# Mutating a minibinder against a Knr4/Smi1-like protein

The target is a Knr4/Smi1-like domain-containing protein from Hyalangium minutum.

Target sequence: MPAMPSLPGLDLLIKTCRHHGLPLELSPPLPTAPKAGELLLAQPLDPMLAALYQRTADASLGPFSVFRLDAEPHGFIQENEYFKRDGEEPFRSTHLFAKETGFSYYFGTVPELADSTGLQPIVYIAYYPAEVYGIPIASNLDRFFALYSRYLERMAVDPEYLETGTPEITFPWEMAQQVAEDSPLVALMRAGRFTHLLNDYHGARKWVTNVLSTLM

Starting binder: MDLIQLVRRALRKKGYYMKVFIDYEYGGPMFIVYDKKKDEFYLIPEENLEELLFKLEDDLELEVMKKIPDEDKEKAKEIFENADSYYFIFFFN

In silico complex, binder last:
């Protein structure tokens, strides 16, 4: 059995949270944690997400929280069962693993887009009445953690954040250049592999165009 | 950024916190806003979000936000605490 993937991006994110005094809580792992590729709700679990659950049962990482695997009513299974109830995108094709604390913005893996090693890309998902869409932000979970760490470093020194607690920069929208550094993600974007997740919403389509334009 | 994110950011800068919930009497989503400074709650329908953003950015009066009466404050607090959640909360009925 291959070794569990390391998560240096998560380690960086933890360091960033600790350094800037941002929320940081990691609970002990469950006695039994799911394995990479295990079918949860008929979709294979991302190997890096499996590695995350070997380290912690749930987490608060700055402004977002990782779902607890076994919790009701707001755990990983319950959230995904709820959002998959109508068979609609972007929920049908994703495993939601986290949300922005206190808001209806989620992060998910996309099992159908797994690479040859099983690593799944990451999408940022909005679920609000007029604003349901998913946008790609990283080629795998650990790159997402690294990306988020870079955002938090910018947020933590943002003058508006320091003054009011509300930054001018908002994840992921001001991170297009950093997202574009993710060559495997860019390849998927150019191949149109996320089209069904973008929904017919103006901002989601513009996001992909904006990311790709930074490479010109 | 979507309209909700823009409104939320503009509200936060003035000490307001916005969330969404399902109002069974209205028959759909409503936006509840908490004023932390005054400990007051407001309601905003979706169709007013663009006007609210305009008024927030131009530092105008926010009459589009309808204050929840003080006698309903504890219900408003309960709704706000459970807003952005997937279970429904019946409000004012």
């Amino acid at each position: 059995m291959p070794a569990m993937p390391s998560l240096p991006g998560l380690d960086l994110l933890i360091k960033t949270c600790r350094h800037h005094g941002l929320p940081l809580e990691l609970s002990p792992p469950l006695p039994t944690a799911p394995k990479a590729g295990e079918l949860l709700l008929a979709q294979p679990l991302d190997p890096m997400l499996a590695a995350l659950y070997q380290r912690t049962a749930d987490a608060s990482l700055g402004p977002f929280s990782v779902f607890r695997l076994d919790a009701e009513p707001h755990g990983f299974i319950q959230e995904n069962e709820y959002f998959k109830r109508d068979g609609e995108e972007p929920f049908r094709s994703t495993h939601l693993f986290a949300k922005e604390t206190g808001f209806s913005y989620y992060f998910g893996t996309v099992p159908e887009l797994a690479d040859s090693t099983g690593l799944q890309p990451i999408v940022y998902i909005a679920y609000y009445p007029a604003e349901v869409y998913g946008i790609p932000i990283a080629s795998n979970l650990d790159r997402f953690f690294a990306l988020y760490s870079r955002y938090l470093e910018r947020m933590a020194v943002d003058p508006e954040y320091l003054e009011t607690g509300t930054p001018e920069i908002t994840f992921p929208w001001e991170m297009a250049q950093q997202v574009a550094e993710d060559s495997p993600l860019v390849a998927l974007m150019r191949a149109g592999r996320f089209t069904h997740l973008l929904n017919d919403y103006h901002g989601a389509r513009k996001w992909v165009t904006n990311v790709l334009s930074t490479l010109m | 950024m979507d309209l909700i994110q823009l409104v939320r950011r503009a509200l936060r800068k003035k000490g307001y916190y916005m969330k969404v919930f399902i109002d069974y009497e209205y028959g759909g989503p409503m936006f509840i806003v908490y004023d932390k400074k005054k400990d007051e709650f407001y309601l905003i329908p979706e169709e007013n979000l663009e006007e609210l953003l305009f008024k927030l950015e131009d530092d105008l009066e926010l009459e589009v936000m309808k204050k929840i009466p003080d006698e309903d404050k504890e219900k408003a607090k309960e709704i706000f605490e459970n807003a952005d959640s997937y279970y429904f909360i019946f409000f004012f009925n």

All structures here are computed, and the effects of mutations are inferred from those predictions rather than measured.

## R to K at position 8, Y to K at position 86

How do these lysines compare with the starting binder, our first incumbent?

Result: The mutant is predicted to bind more weakly. In the incumbent, helical R8 touches target F103 and hydrogen-bonds to Y128, while loop residue Y86 lies against target H74, E79 and Y82. The mutant cannot be placed reliably, so its contacts offer no explanation.

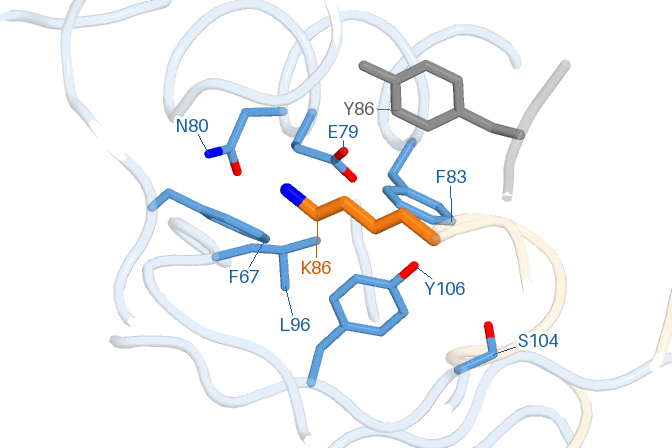
Y to K at position 86, overlaid on the incumbent's pose near target E79 and F83, with the old side chain gray, the new orange and target residues blue. Only one of the repeated predictions is pictured each time, with dashes for its possible hydrogen bonds; some don't hold up in repeat predictions, and the text doesn't count them.

## R to K at position 9, D to L at position 84, Y to E at position 86

What follows from changing two helices and a loop?

Result: Predicted affinity is lower. The incumbent's R9 hydrogen-bonds to the backbone of target E168, and its D84 to target Y128, a bond leucine's side chain cannot make. The pose is again uncertain, and no single mutation can be blamed.

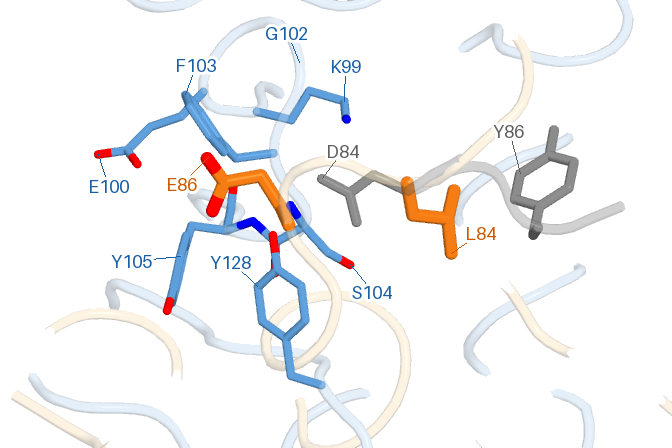
D to L at position 84 and Y to E at position 86, overlaid on the incumbent's pose near target F103 and Y128.

## R to G at position 12, E to Y at position 46

How does the binder fare with less bulk in its first helix and more in its second?

Result: It is predicted to bind much more tightly and becomes the incumbent. E46 only grazed the target, whereas Y46 rests against target P129 and hydrogen-bonds to its backbone and to E131. Aromatic rings suit proline surfaces, and removing a negative charge near E131 may help. G12 gives up most of arginine's contact with target T166, and its contribution is unknown.

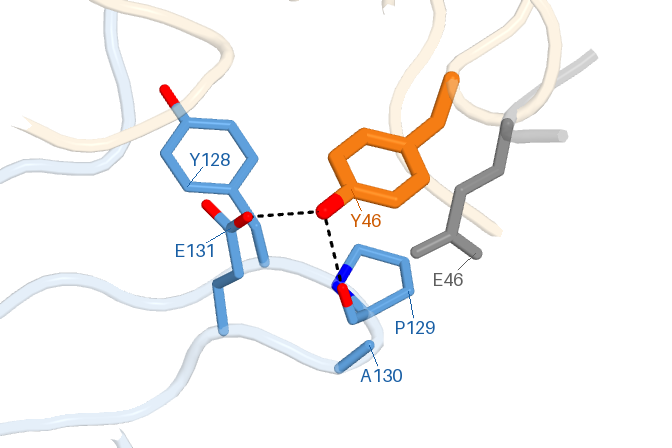
E to Y at position 46, beside target P129 and E131.

## V to E at position 20, P to K at position 29

What happens when two nonpolar strand residues become charged?

Result: Predicted affinity rises sharply, and both mutations are kept. E20 retains valine's backbone bond to target G102 and contacts with F103 and Y128, adding hydrogen bonds to S104 and Y128. P29 touched target P129; K29 instead bonds to S104 and the Y127 backbone and lies along Y128. These longer side chains probably satisfy polar groups their predecessors could not.

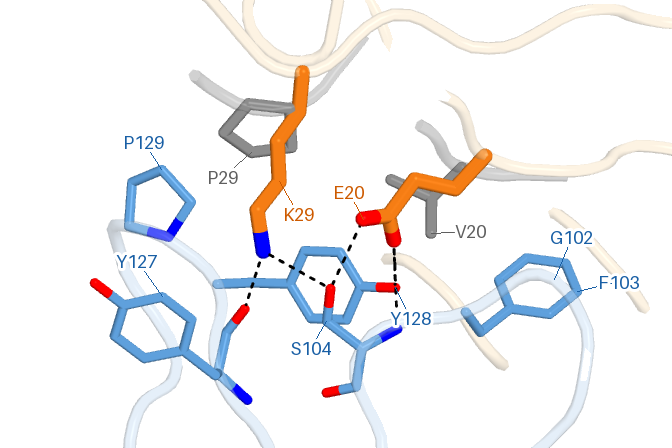
V to E at position 20 and P to K at position 29, around target S104, Y127 and Y128.

## I to V at position 4, G to Y at position 15, F to K at position 90

What do a smaller helix residue and two loop mutations do?

Result: The mutant is predicted to bind more tightly and takes over as incumbent. Y15 hydrogen-bonds to target E163 and leans against T164, where glycine made no lasting contact. That makes it a plausible, unproven contributor. V4 meets the same target rings as isoleucine (F103, Y105 and Y128), and position 90 has no persistent target contact either way.

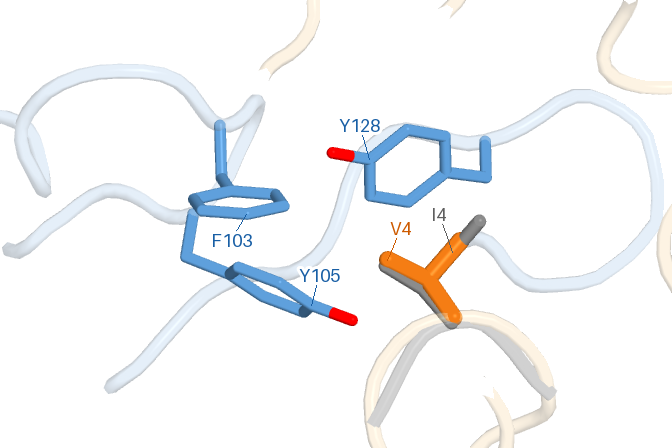
I to V at position 4, among target F103, Y105 and Y128.

## D to N at position 2, L to K at position 3

How does a more positive N-terminal segment fare?

Result: Predicted affinity is much lower, so the incumbent stays. Its D2 hydrogen-bonds to target Y105 and Y133, and its L3 backbone to target E131. D2 sits near the like-charged E131, but may be a better acceptor for the tyrosine hydroxyls than asparagine. Without a trustworthy pose, this remains conjecture.

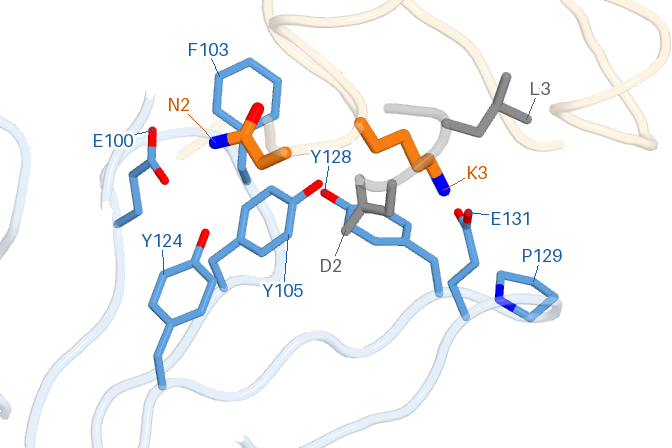
D to N at position 2 and L to K at position 3, overlaid on the incumbent's pose near target Y105 and E131.

## M to W at position 1, K to W at position 29, D to Y at position 84

What is the effect of these aromatic side chains?

Result: The mutant is predicted to bind more weakly and is dropped. W1 loses methionine's contacts with target T170 and W173. W29 still bonds to target S104, but not to the Y127 backbone. Y84 forfeits the salt bridge that D84 now makes with target K99. Any of these losses could matter.

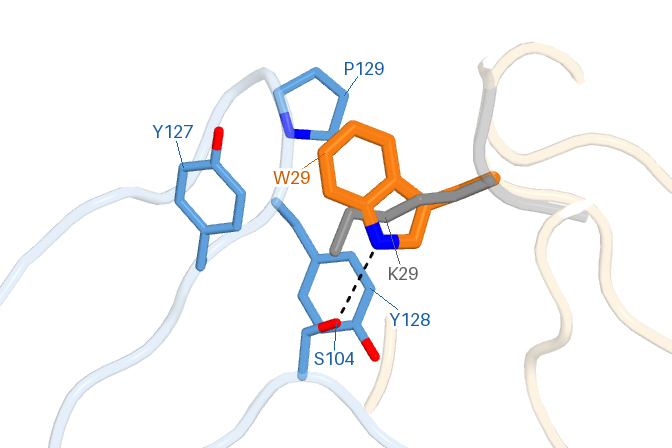
K to W at position 29, beside target S104, Y127 and Y128.

## M to W at position 1, Y to I at position 46

How does the terminal tryptophan fare alongside a branched aliphatic residue in the second helix?

Result: Predicted affinity falls steeply. W1 again leaves target T170 and W173. I46 still touches target Y128 and P129, but lacks the hydrogen bond that Y46 now makes to the A130 backbone. The tyrosine may therefore supply more than bulk, though the two mutations cannot be separated.

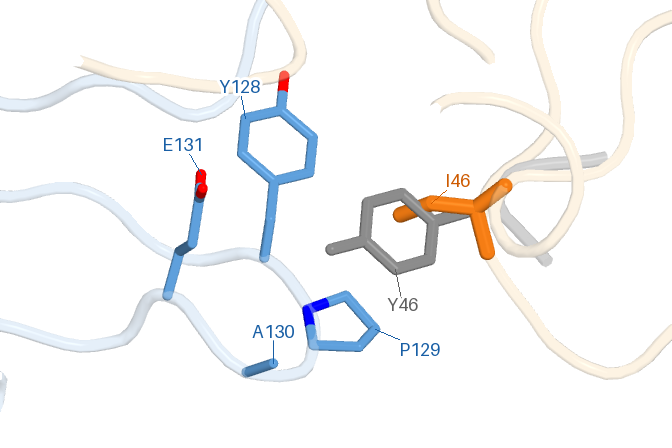
Y to I at position 46, near target Y128, P129 and A130.

## V to I at position 4, R to S at position 9

What happens when the first helix regains isoleucine and takes a serine?

Result: The binder is predicted to bind more weakly. I4 keeps the same aromatic neighbours, while S9 loses arginine's salt bridge and backbone hydrogen bond with target E168. A short, neutral side chain seems poorly matched to this acidic loop, although isoleucine may share responsibility.

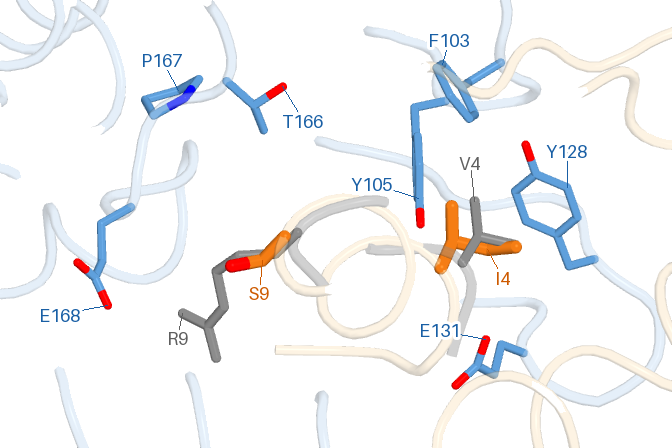
V to I at position 4 and R to S at position 9, with target F103, Y105 and E168.

## D to R at position 2, Y to H at position 17

What comes of a charge reversal in the terminal loop and a smaller ring in the first strand?

Result: Predicted affinity is far lower. R2 abandons the bonds to target Y105 and Y133 and rests against W173, while binder M1 loses its contacts there. H17 preserves tyrosine's bond to the target T164 backbone, so disruption of the N-terminus looks the likelier cause.

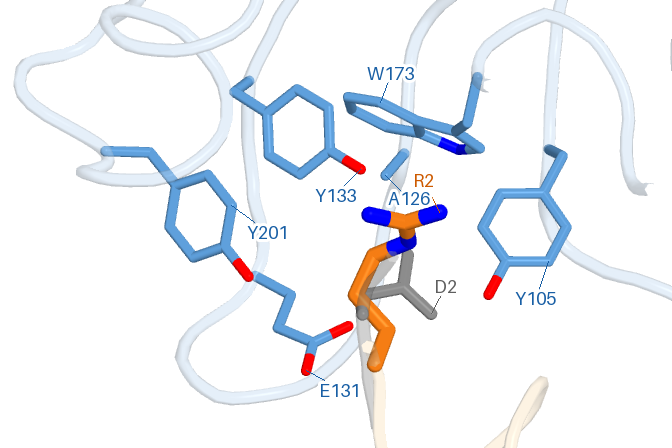
D to R at position 2, near target Y105, Y133 and W173.

## D to E at position 2, Y to D at position 15, Y to F at position 46

How do a longer acid and two tyrosine replacements compare with the incumbent?

Result: This mutant is predicted to bind much more weakly. E2 keeps aspartate's contacts, although binder M1 slips off target T170 and W173. D15 disengages, perhaps repelled by target E163. F46 stays against target Y128 and P129 but has no hydroxyl for the A130 backbone. The cost may be shared.

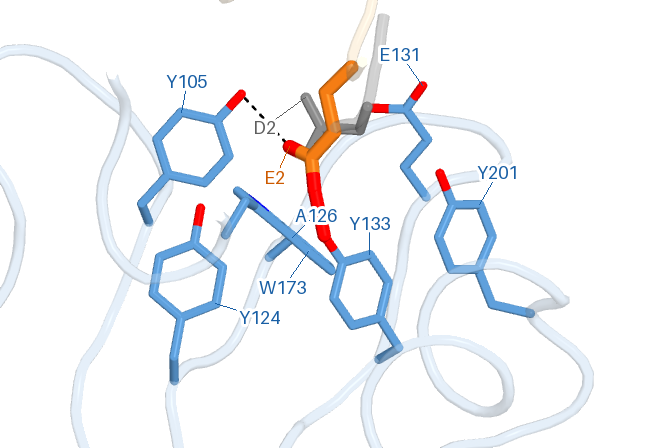
D to E at position 2, near target Y105, E131 and Y133.

## M to L at position 1, R to K at position 9

What do these chemically similar replacements change?

Result: Predicted affinity is about the same, and the incumbent remains. L1 reproduces methionine's contacts with target T170 and W173, and K9 keeps the salt bridge and backbone bond with target E168. A flexible aliphatic residue and a long positive one appear sufficient.

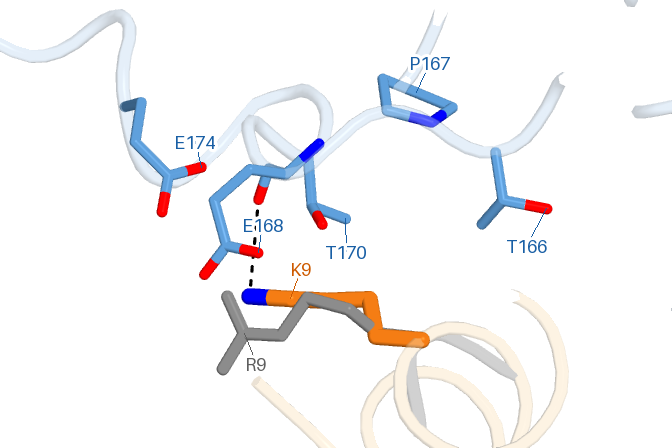
R to K at position 9, beside target E168.

## Q to H at position 5, G to H at position 12

How does the first helix respond to a pair of histidines?

Result: The mutant is predicted to bind more weakly. Q5 hydrogen-bonds to target Y124 and W173, but H5 keeps only the Y124 bond, perhaps because its ring is less adaptable than an amide. H12 adds contact with target T166, as arginine did earlier, with no evident benefit.

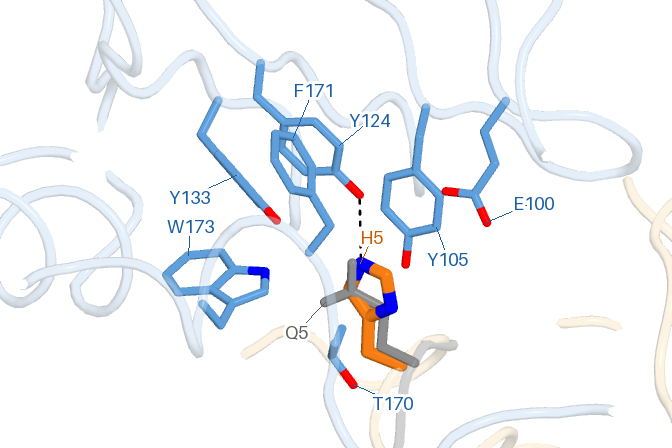
Q to H at position 5, near target Y124 and W173.

## R to F at position 8, D to S at position 84

What happens when two charged helix residues become neutral?

Result: Predicted affinity is essentially unchanged, so the incumbent stands. The salt bridges from R8 to target E100 and from D84 to target K99 both disappear, and binder R9 switches its own from target E168 to E174. F8 lies against target F103 and T166. Either this nonpolar contact compensates or the lost bridges contribute little.

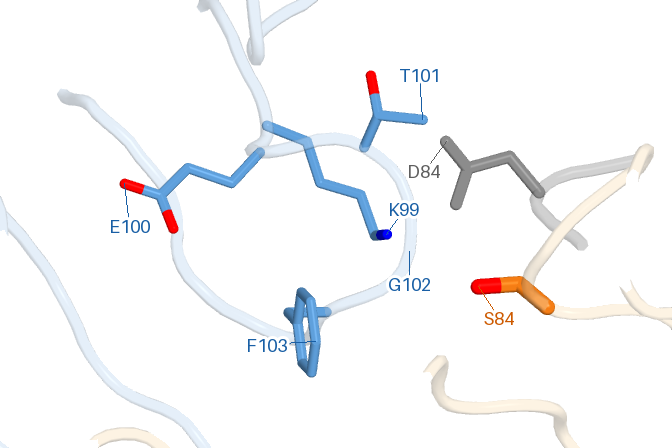
D to S at position 84, near target K99, T101 and G102.

## R to K at position 9, Y to N at position 15

How does lysine in the first helix combine with asparagine in the following loop?

Result: The mutant is predicted to bind far more weakly, and its pose is unreliable. Because K9 was tolerated alongside L1, suspicion falls on losing Y15, whose contacts with target E163 and T164 may be beyond asparagine's reach.

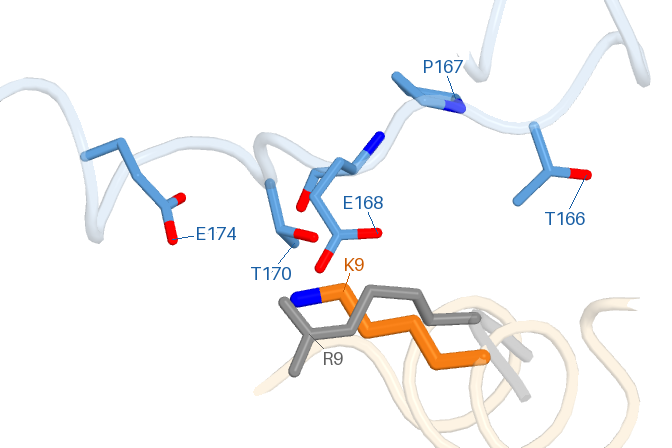
R to K at position 9, overlaid on the incumbent's pose near target E168.

## What the target wants

The best design carries V4, G12, Y15, E20, K29, Y46 and K90. It has a confidently modelled interface and is predicted to bind much more tightly than the starting binder.

Final binder: MDLVQLVRRALGKKYYYMKEFIDYEYGGKMFIVYDKKKDEFYLIPYENLEELLFKLEDDLELEVMKKIPDEDKEKAKEIFENADSYYFIKFFN

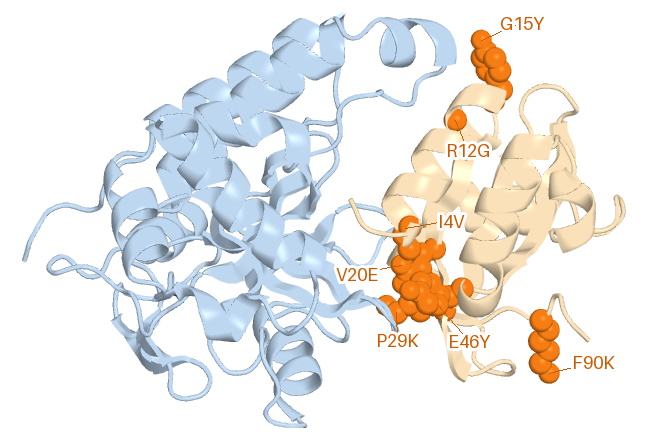
The final complex, with the target pale blue, the binder pale orange and side chains that differ from the start as orange spheres.

The predictions favor nonpolar contact with the target's aromatic patch (F103, Y105 and Y128), surrounded by hydrogen bonds. On the binder, that means an aliphatic residue at position 4, with E20 and K29 reaching target S104. They also favor tyrosines at binder positions 15 and 46, offering both a ring and a hydroxyl near target E163 and P129.

At the binder's N-terminus, the preferred pattern is methionine or leucine at 1, aspartate at 2 for target Y105 and Y133, glutamine at 5, and arginine or lysine at 9 facing the acidic loop around target E168. Binder positions 8 and 84 appear more forgiving.

Although every mutation was tested alongside others, the predictions argue against tryptophan at binder position 1, replacing D2, a short neutral residue at 9, and giving up Y15 or Y46.